Researcher: The target is an endoplasmic reticulum-type signal peptidase from Paenibacillus, possibly just one domain: MLASKGYVDIPSHGVSMFPLIRTGNICRFEPFSAERLQAGDILLYLSDKGVLVGHRYCRQTRENGRTLFICKGDSQDYDDPPLTSEQLLGRLVSIRKGRVELRADGLLLAGWGKIIIRLPLLSTGIHWYLRAARKLRGMKAVT

The starting binder is a nanobody: DVQLVESGGGLVQPGGSLRLSCAASESIASAPFMAWYRQGPGEQRELVAVILRSGSTGYADSVKGRFTISRDNAKNMVYLLMSNLRPEDTAVYYCNRYMEPPWGQGTQVTVSS

The two are predicted to dock like this:
């Protein structure tokens, strides 16, 4: 079904995928097959609130005979609400950071995806770092 | 395989409205989603609006509250109602399923300031 070379580019904003995806990065998504998903892939999905979200795929679960998909932001220590297969719109294939393009199947992005999924304390550490950095900038602005 | 023909574009003043149509040569009822995309001069293709098989819709932040996507599976039609148009909405608009090539010719929307 989704072996096409179609794509869409989505500008990233927010910090939920920090440090690898930052505000202003251009994320390219392509069609994909649910049977080929691997933990650590980044998915574009439509949330129940009508928001387009690009978060990391963690695992499947089953509920009342339905398969549900669990995603999470890299800087979050909690899972997103479960998703149905119809909410999944695309899979990340590359991130453009100015003139540099990182491929999702490259060593850096694929390696990070495996690590961040396996070591949930890293997400907690990233969250703590972002919180501390926000405080420092607030203190600096006052002084 | 499926041919998608976009229409309804044109020249419009800021604040104006247009309704884009997308006619499919085959049934769209089984597609997981249908979407509208746009590509401005020298820009990359941007996802504008999506409608799932369930009827749930989503929009890019730049158009939320101004654009409405809908579909009519019986007629194999997808629509994009655009309101309160702005010069930055100027682009060629494409309809597609699954982000899948080939892309149609699109329909030009020009909002003159």
């Amino acid at each position: 079904m989704l072996a096409s070379k179609g794509y869409v580019d989505i500008p990233s904003h927010g910090v939920s995928m920090f440090p690898l995806i930052r505000t202003g990065n251009i994320c390219r998504f392509e069609p994909f097959s649910a049977e080929r998903l691997q933990a650590g892939d980044i998915l574009l999905y439509l949330s129940d609130k009508g928001v387009l979200v690009g978060h990391r795929y963690c695992r499947q679960t089953r509920e009342n005979g339905r398969t549900l998909f669990i995603c999470k932001g890299d800087s979050q220590d909690y899972d997103d609400p479960p998703l149905t297969s119809e909410q999944l719109l695309g899979r990340l294939v590359s991130i453009r950071k100015g003139r540099v393009e990182l491929r999702a199947d490259g060593l850096l992005l694929a390696g990070w995806g495996k690590i961040i999924i396996r070591l949930p304390l890293l997400s907690t550490g990233i969250h703590w770092y972002l919180r501390a950095a926000r405080k420092l900038r607030g203190m600096k602005a006052v002084t | 395989d499926v041919q998608l023909v976009e229409s309804g574009g044109g020249l419009v003043q800021p604040g104006g409205s247009l309704r884009l149509s997308c006619a499919a040569s085959e049934s769209i009822a089984s597609a997981p989603f249908m979407a509208w995309y746009r590509q401005g001069p020298g820009e990359q293709r941007e996802l504008v609006a999506v409608i799932l098989r369930s009827g749930s819709t989503g929009y890019a932040d730049s158009v939320k509250g101004r654009f409405t996507i809908s579909r009519d599976n019986a007629k194999n039609m997808v629509y994009l109602l655009m309101s309160n148009l702005r010069p930055e909405d100027t682009a060629v608009y494409y309809c597609n399923r699954y982000m899948e090539p080939p892309w149609g010719q699109g329909t030009q929307v020009t909002v003159s300031s």

Where does it sit?

Modeller: It covers target strands carrying Val8, Ile10, Leu46 and Leu89, a short helix containing Glu86, and the N-terminal loop. Binder Phe33 and Val50 rest against target Leu89, binder Arg53 forms a salt bridge with target Glu86, and binder Met99 meets target Tyr7, Val8 and Pro31. Numbering is sequential along each chain and follows no antibody scheme. All structures and outcomes here are in silico predictions, not measurements. Each step is compared with the template, the best design so far.

Researcher: Does S54E weaken or strengthen the association?

Modeller: It is predicted to weaken it, so the template stays. In CDR2, both serine and glutamate only graze target Glu86. Bringing two negative charges together may be the cost.

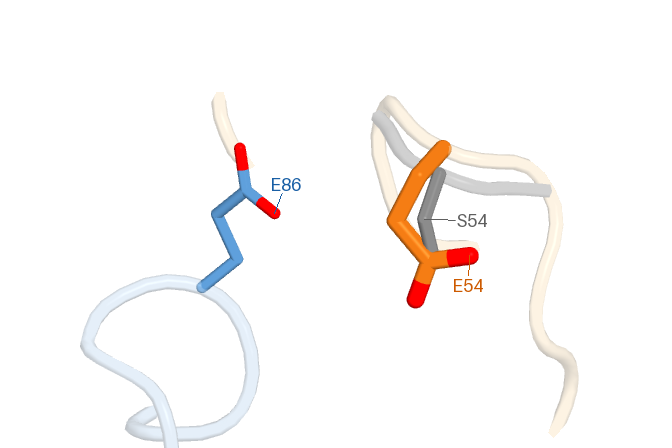
S54E beside target Glu86, with the old side chain gray, the new one orange and the target blue. In every panel, a dashed line is a polar contact in that particular model; the discussion ignores those that don't recur across predictions.

Researcher: Good or bad for binding: P32K with Y98M?

Modeller: Good, by prediction, and both enter the template. In CDR1, Pro32 has no stable contact, whereas Lys32 lies against target Glu86, a plausible charge match. In CDR3, Tyr98 meets target Leu2, while Met98 merely brushes target Pro31. Neither mutation can take the credit alone.

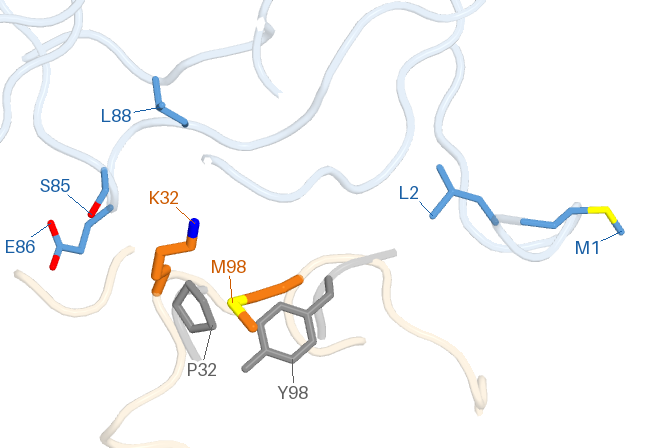
P32K and Y98M with target Met1, Leu2, Ser85, Glu86 and Leu88.

Researcher: Estimate whether Y59L improves, impairs or maintains binding.

Modeller: It likely maintains predicted binding, and the template keeps Tyr59. Either CDR2 side chain only skims target Gly50 and Leu52, so there seems little to gain or lose.

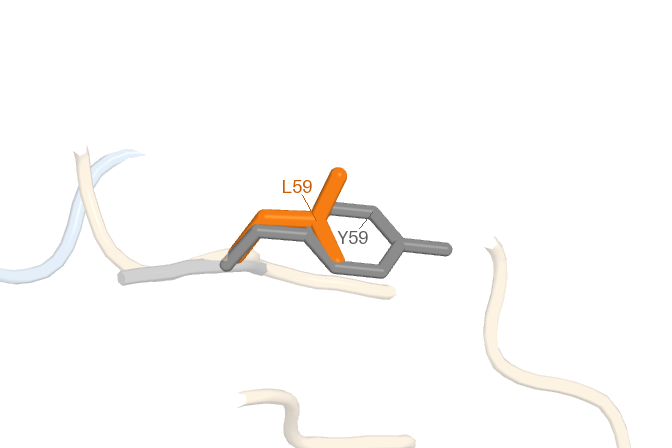
Y59L, with no target residue close enough to draw.

Researcher: Can you tell me whether P101I improves or worsens binding?

Modeller: It worsens predicted binding greatly and is dropped. Pro101 in CDR3 grazes target Ala3, and isoleucine grazes target Leu2 and Ser4. Such faint contacts don't explain the loss; proline's rigid backbone may help shape the loop.

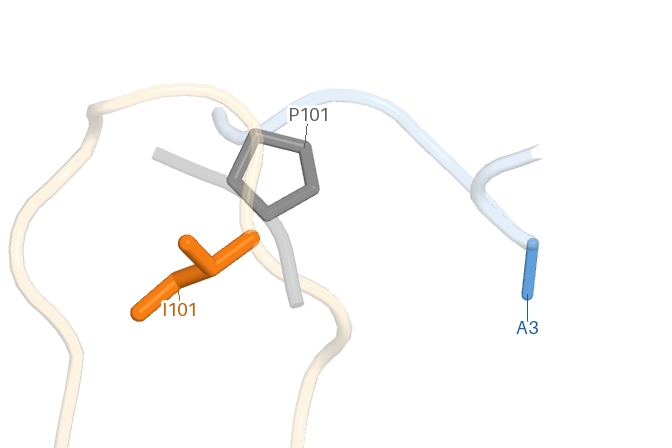
P101I beside target Ala3.

Researcher: Does F33L make the association weaker or stronger?

Modeller: Much weaker in the model, so Phe33 stays. Its ring extends from CDR1 onto target Leu89, which the smaller leucine hardly reaches. Binder Arg53 also loses its salt bridge with target Glu86, suggesting that the ring helps seat CDR2.

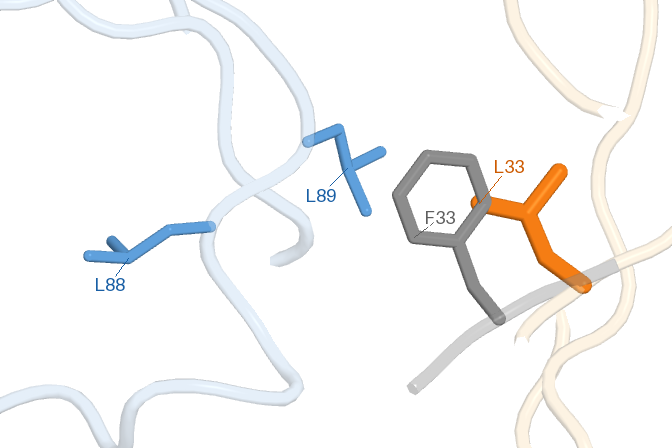
F33L with target Leu88 and Leu89.

Researcher: Is G58W with M99L good or bad for binding?

Modeller: Very bad, as computed, and neither is kept. In CDR2, tryptophan presses against target Leu46 and Leu52, where glycine offers little contact. Binder Leu99 keeps target Pro31 and adds a backbone hydrogen bond to Gly6, but loses methionine's packing with target Tyr7, Val8 and Glu30. Framework Gln44 and Arg45 also lose contacts with target Asp9. Either mutation could be responsible.

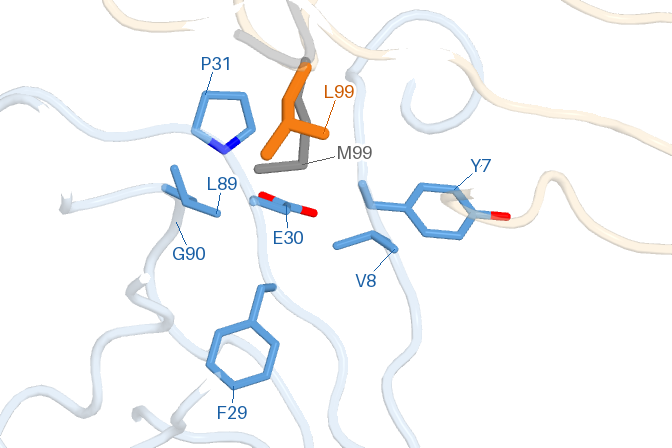
M99L among target residues including Tyr7, Val8, Glu30 and Pro31.

Researcher: Would you expect L52F to improve, impair or maintain binding?

Modeller: It is expected to impair it severely, so the template stands. Binder Leu52, in CDR2, fits against target Leu46, Glu86 and Gln87. Phenylalanine keeps these and adds target Leu89, but binder Val50 loses target Leu46. The larger ring may crowd its neighbours.

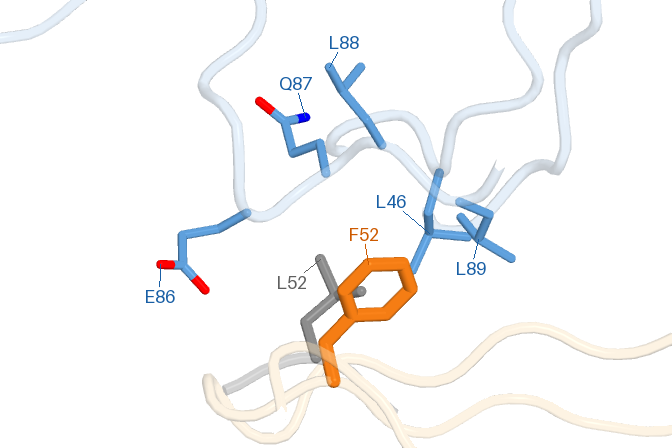
L52F with target Leu46, Glu86, Gln87, Leu88 and Leu89.

Researcher: Does M99G improve or worsen binding?

Modeller: Neither; the prediction looks neutral, and Met99 stays. Glycine gives up methionine's packing and only brushes target Gly6 and Tyr7. However, the binder shifts, and its Met98 gains a backbone hydrogen bond with target Tyr7 and packing with Val8. That may offset the losses, which include framework contacts with target Asp9.

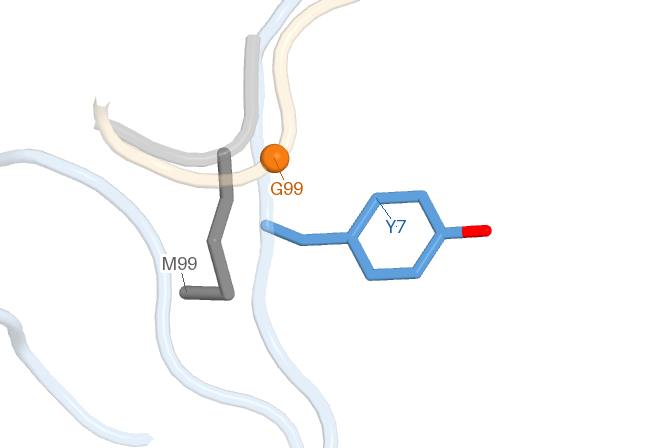
M99G beside target Tyr7, with the old binder laid onto the new pose.

Researcher: Does E100K weaken or strengthen the association?

Modeller: It strengthens the modelled association and joins the template. Neither side chain at this CDR3 position touches the target consistently, so contacts don't explain the gain. A longer-range effect of reversing the charge is possible.

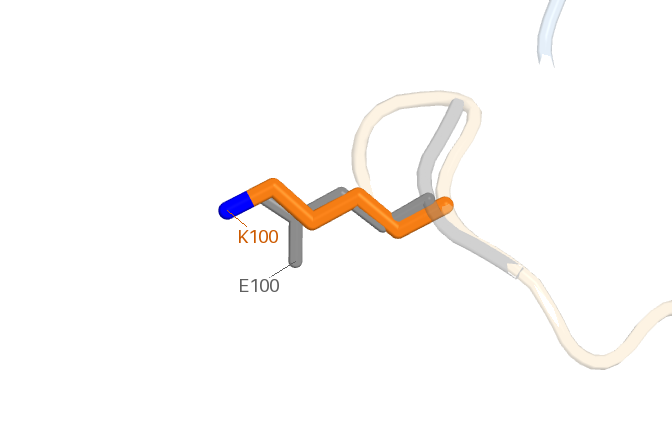
E100K, with no target residue near enough to show.

Researcher: Good or bad for binding: F33I?

Modeller: Very bad, by prediction, and it is discarded. Isoleucine still meets target Leu89, as phenylalanine does, but framework Gln44 and Arg45 lose hydrogen bonds to target Arg28 and Lys5. Hydrophobic contact alone seems insufficient here; the ring's size and flat shape may matter.

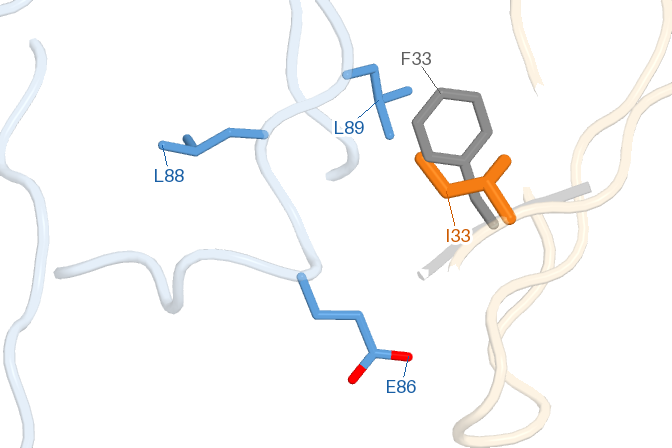
F33I with target Glu86, Leu88 and Leu89.

Researcher: Estimate the effect on binding of S30N with P101D.

Modeller: The pair is predicted to impair it greatly, and neither carries forward. Binder position 30, in CDR1, makes no lasting contact either way. Asp101 loses proline's light touch on target Ser4 and Gly6, and framework hydrogen bonds to target Lys5, Tyr7 and Arg28 disappear. This fits a structural role for binder Pro101, though the two effects aren't separated.

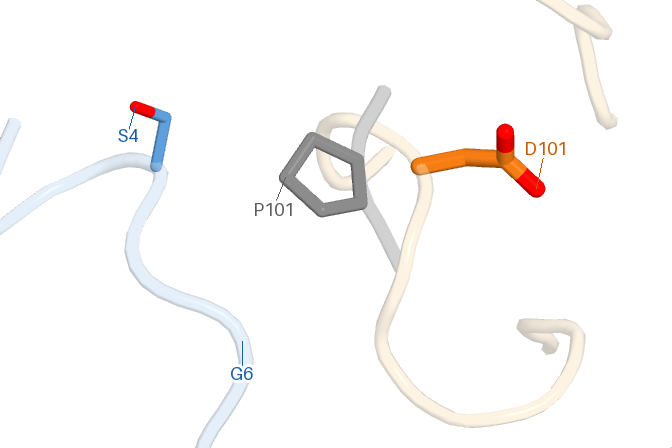
P101D with target Ser4 and Gly6.

Researcher: Can you tell me whether V50P improves or worsens binding?

Modeller: It improves predicted binding and becomes part of the template. At the start of CDR2, valine touches target Leu46 and Leu89, whereas proline touches target Leu52 and Leu89. Binder Met99 also gains target Gly6. The compact, nonpolar ring may fit this leucine patch better.

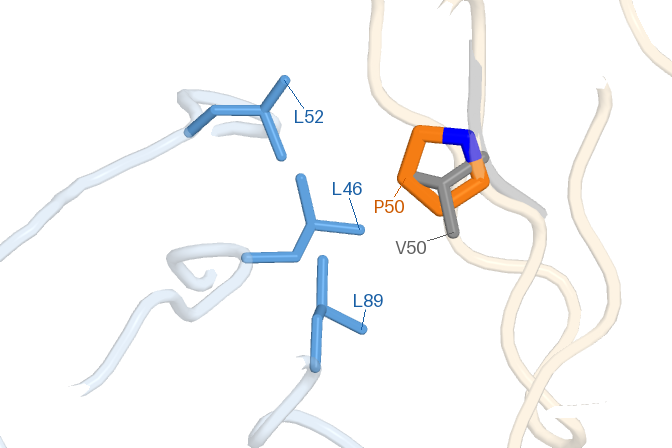
V50P with target Leu46, Leu52 and Leu89.

Researcher: Do K32D and M98Y together weaken or strengthen the association?

Modeller: They weaken it sharply in the model, so both are dropped. Binder Lys32 lies along target Ser85 and Glu86, while aspartate scarcely reaches Glu86. The restored Tyr98 lacks methionine's faint contact with target Pro31, and binder Arg53 loses its salt bridge. Repulsion from target Glu86 is plausible, but the tyrosine may contribute too.

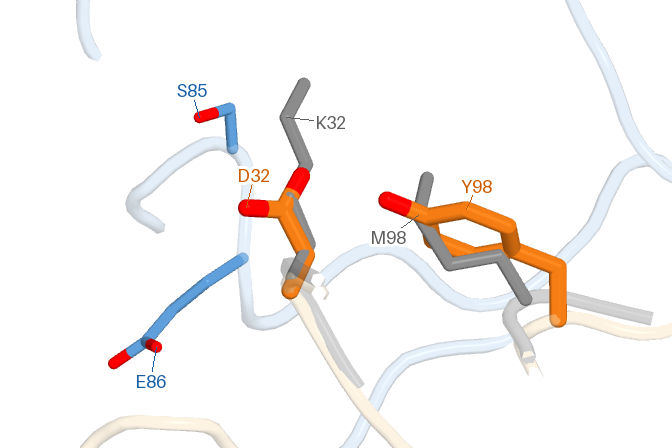
K32D and M98Y with target Ser85 and Glu86.

Researcher: Is L52H good or bad for binding?

Modeller: Very bad, as computed, so the binder keeps Leu52. Histidine forms hydrogen bonds with the side chain and backbone of target Glu86, but gives up leucine's packing with target Leu46 and Gln87. Polar bonds must compete with water, and here they apparently cannot replace a nonpolar fit.

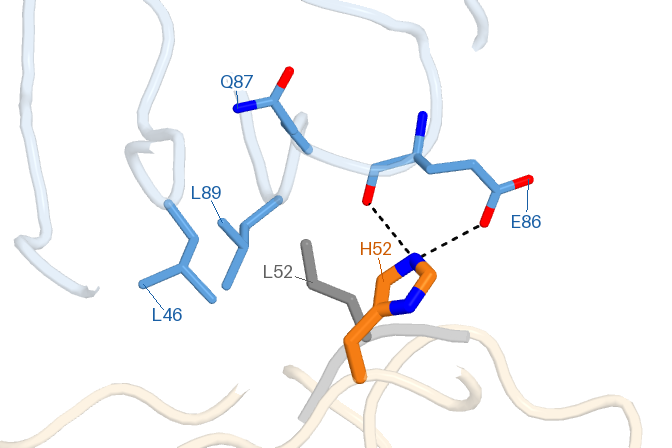
L52H with target Leu46, Glu86, Gln87 and Leu89.

Researcher: Is M99I likely to improve, impair or maintain binding?

Modeller: It likely impairs predicted binding and isn't kept. Isoleucine retains target Gly6, Tyr7, Val8 and Pro31 but loses Glu30, and framework hydrogen bonds to target Arg28 and Tyr7 are lost. Since glycine is tolerated here, reduced packing alone is a poor explanation; a branched side chain may sit awkwardly.

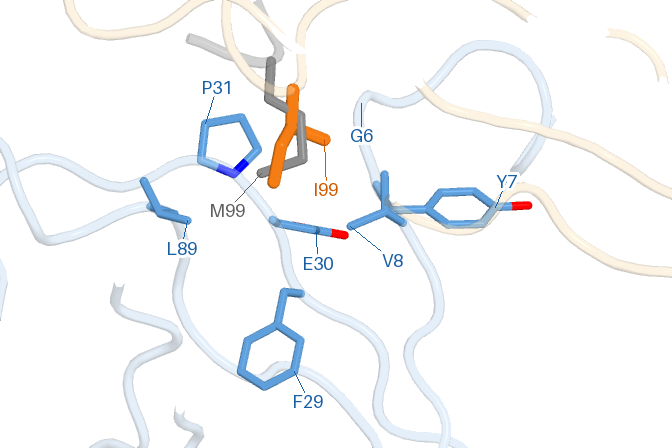
M99I among target residues including Gly6, Tyr7, Val8, Glu30 and Pro31.

Researcher: Does F33T improve or worsen binding?

Modeller: It worsens modelled binding greatly, leaving the template unchanged. Small, polar threonine only skims target Glu86 and Leu89, giving up the ring's packing against that leucine. As with the other replacements, the missing aromatic surface is a likely cause.

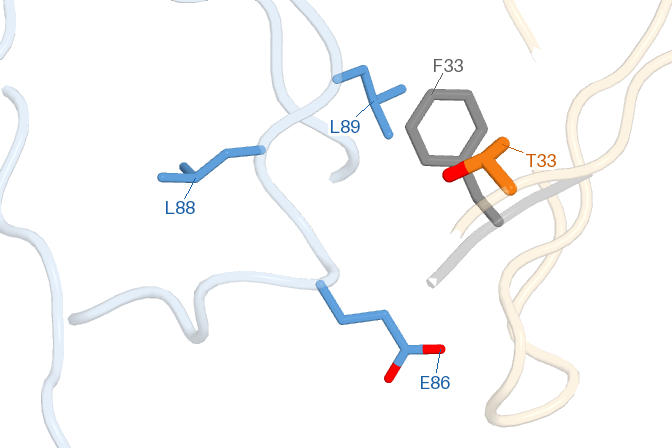
F33T with target Glu86, Leu88 and Leu89.

Researcher: Which design is best overall?

Modeller: The template carrying P32K, V50P, Y98M and E100K is predicted to bind far better than the start, with a confidently modelled interface. Its sequence is: DVQLVESGGGLVQPGGSLRLSCAASESIASAKFMAWYRQGPGEQRELVAPILRSGSTGYADSVKGRFTISRDNAKNMVYLLMSNLRPEDTAVYYCNRMMKPPWGQGTQVTVSS

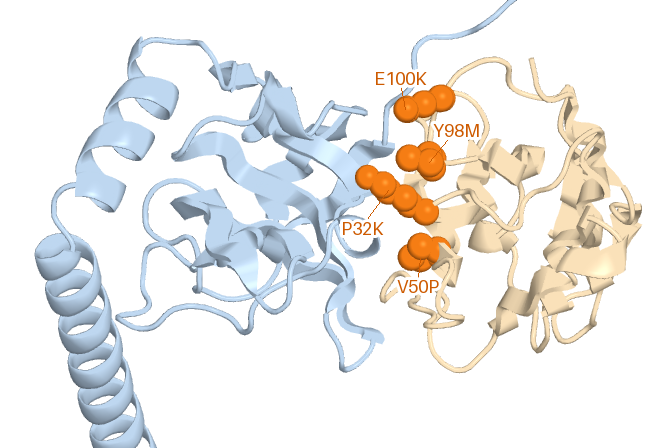
The final complex, with the target pale blue, the binder pale orange and side chains that differ from the start as orange spheres.

Researcher: What does this target want from a binder?

Modeller: The predictions favor closely fitted nonpolar side chains over the target's leucine patch: aromatic Phe33, compact Pro50 and aliphatic Leu52. Beside target Glu86, they favor the binder's positive Arg53 and Lys32, though the lysine's benefit is seen only together with Met98.

In CDR3, they favor Lys100, which meets target Pro31 in the final complex, and Pro101. Flexible Met99 packs broadly, although glycine does about as well in a shifted pose. Framework Gln44 and Arg45 form hydrogen bonds along the target's N-terminal stretch, with Tyr37, Leu47 and Trp103 adding packing, but no mutation tests these directly.

The predictions argue against smaller, nonaromatic residues at binder position 33, phenylalanine or histidine at 52, isoleucine at 99, replacing Pro101, and probably acidic side chains near target Glu86. They favor preserving the fit of the whole interface over simply adding local contacts.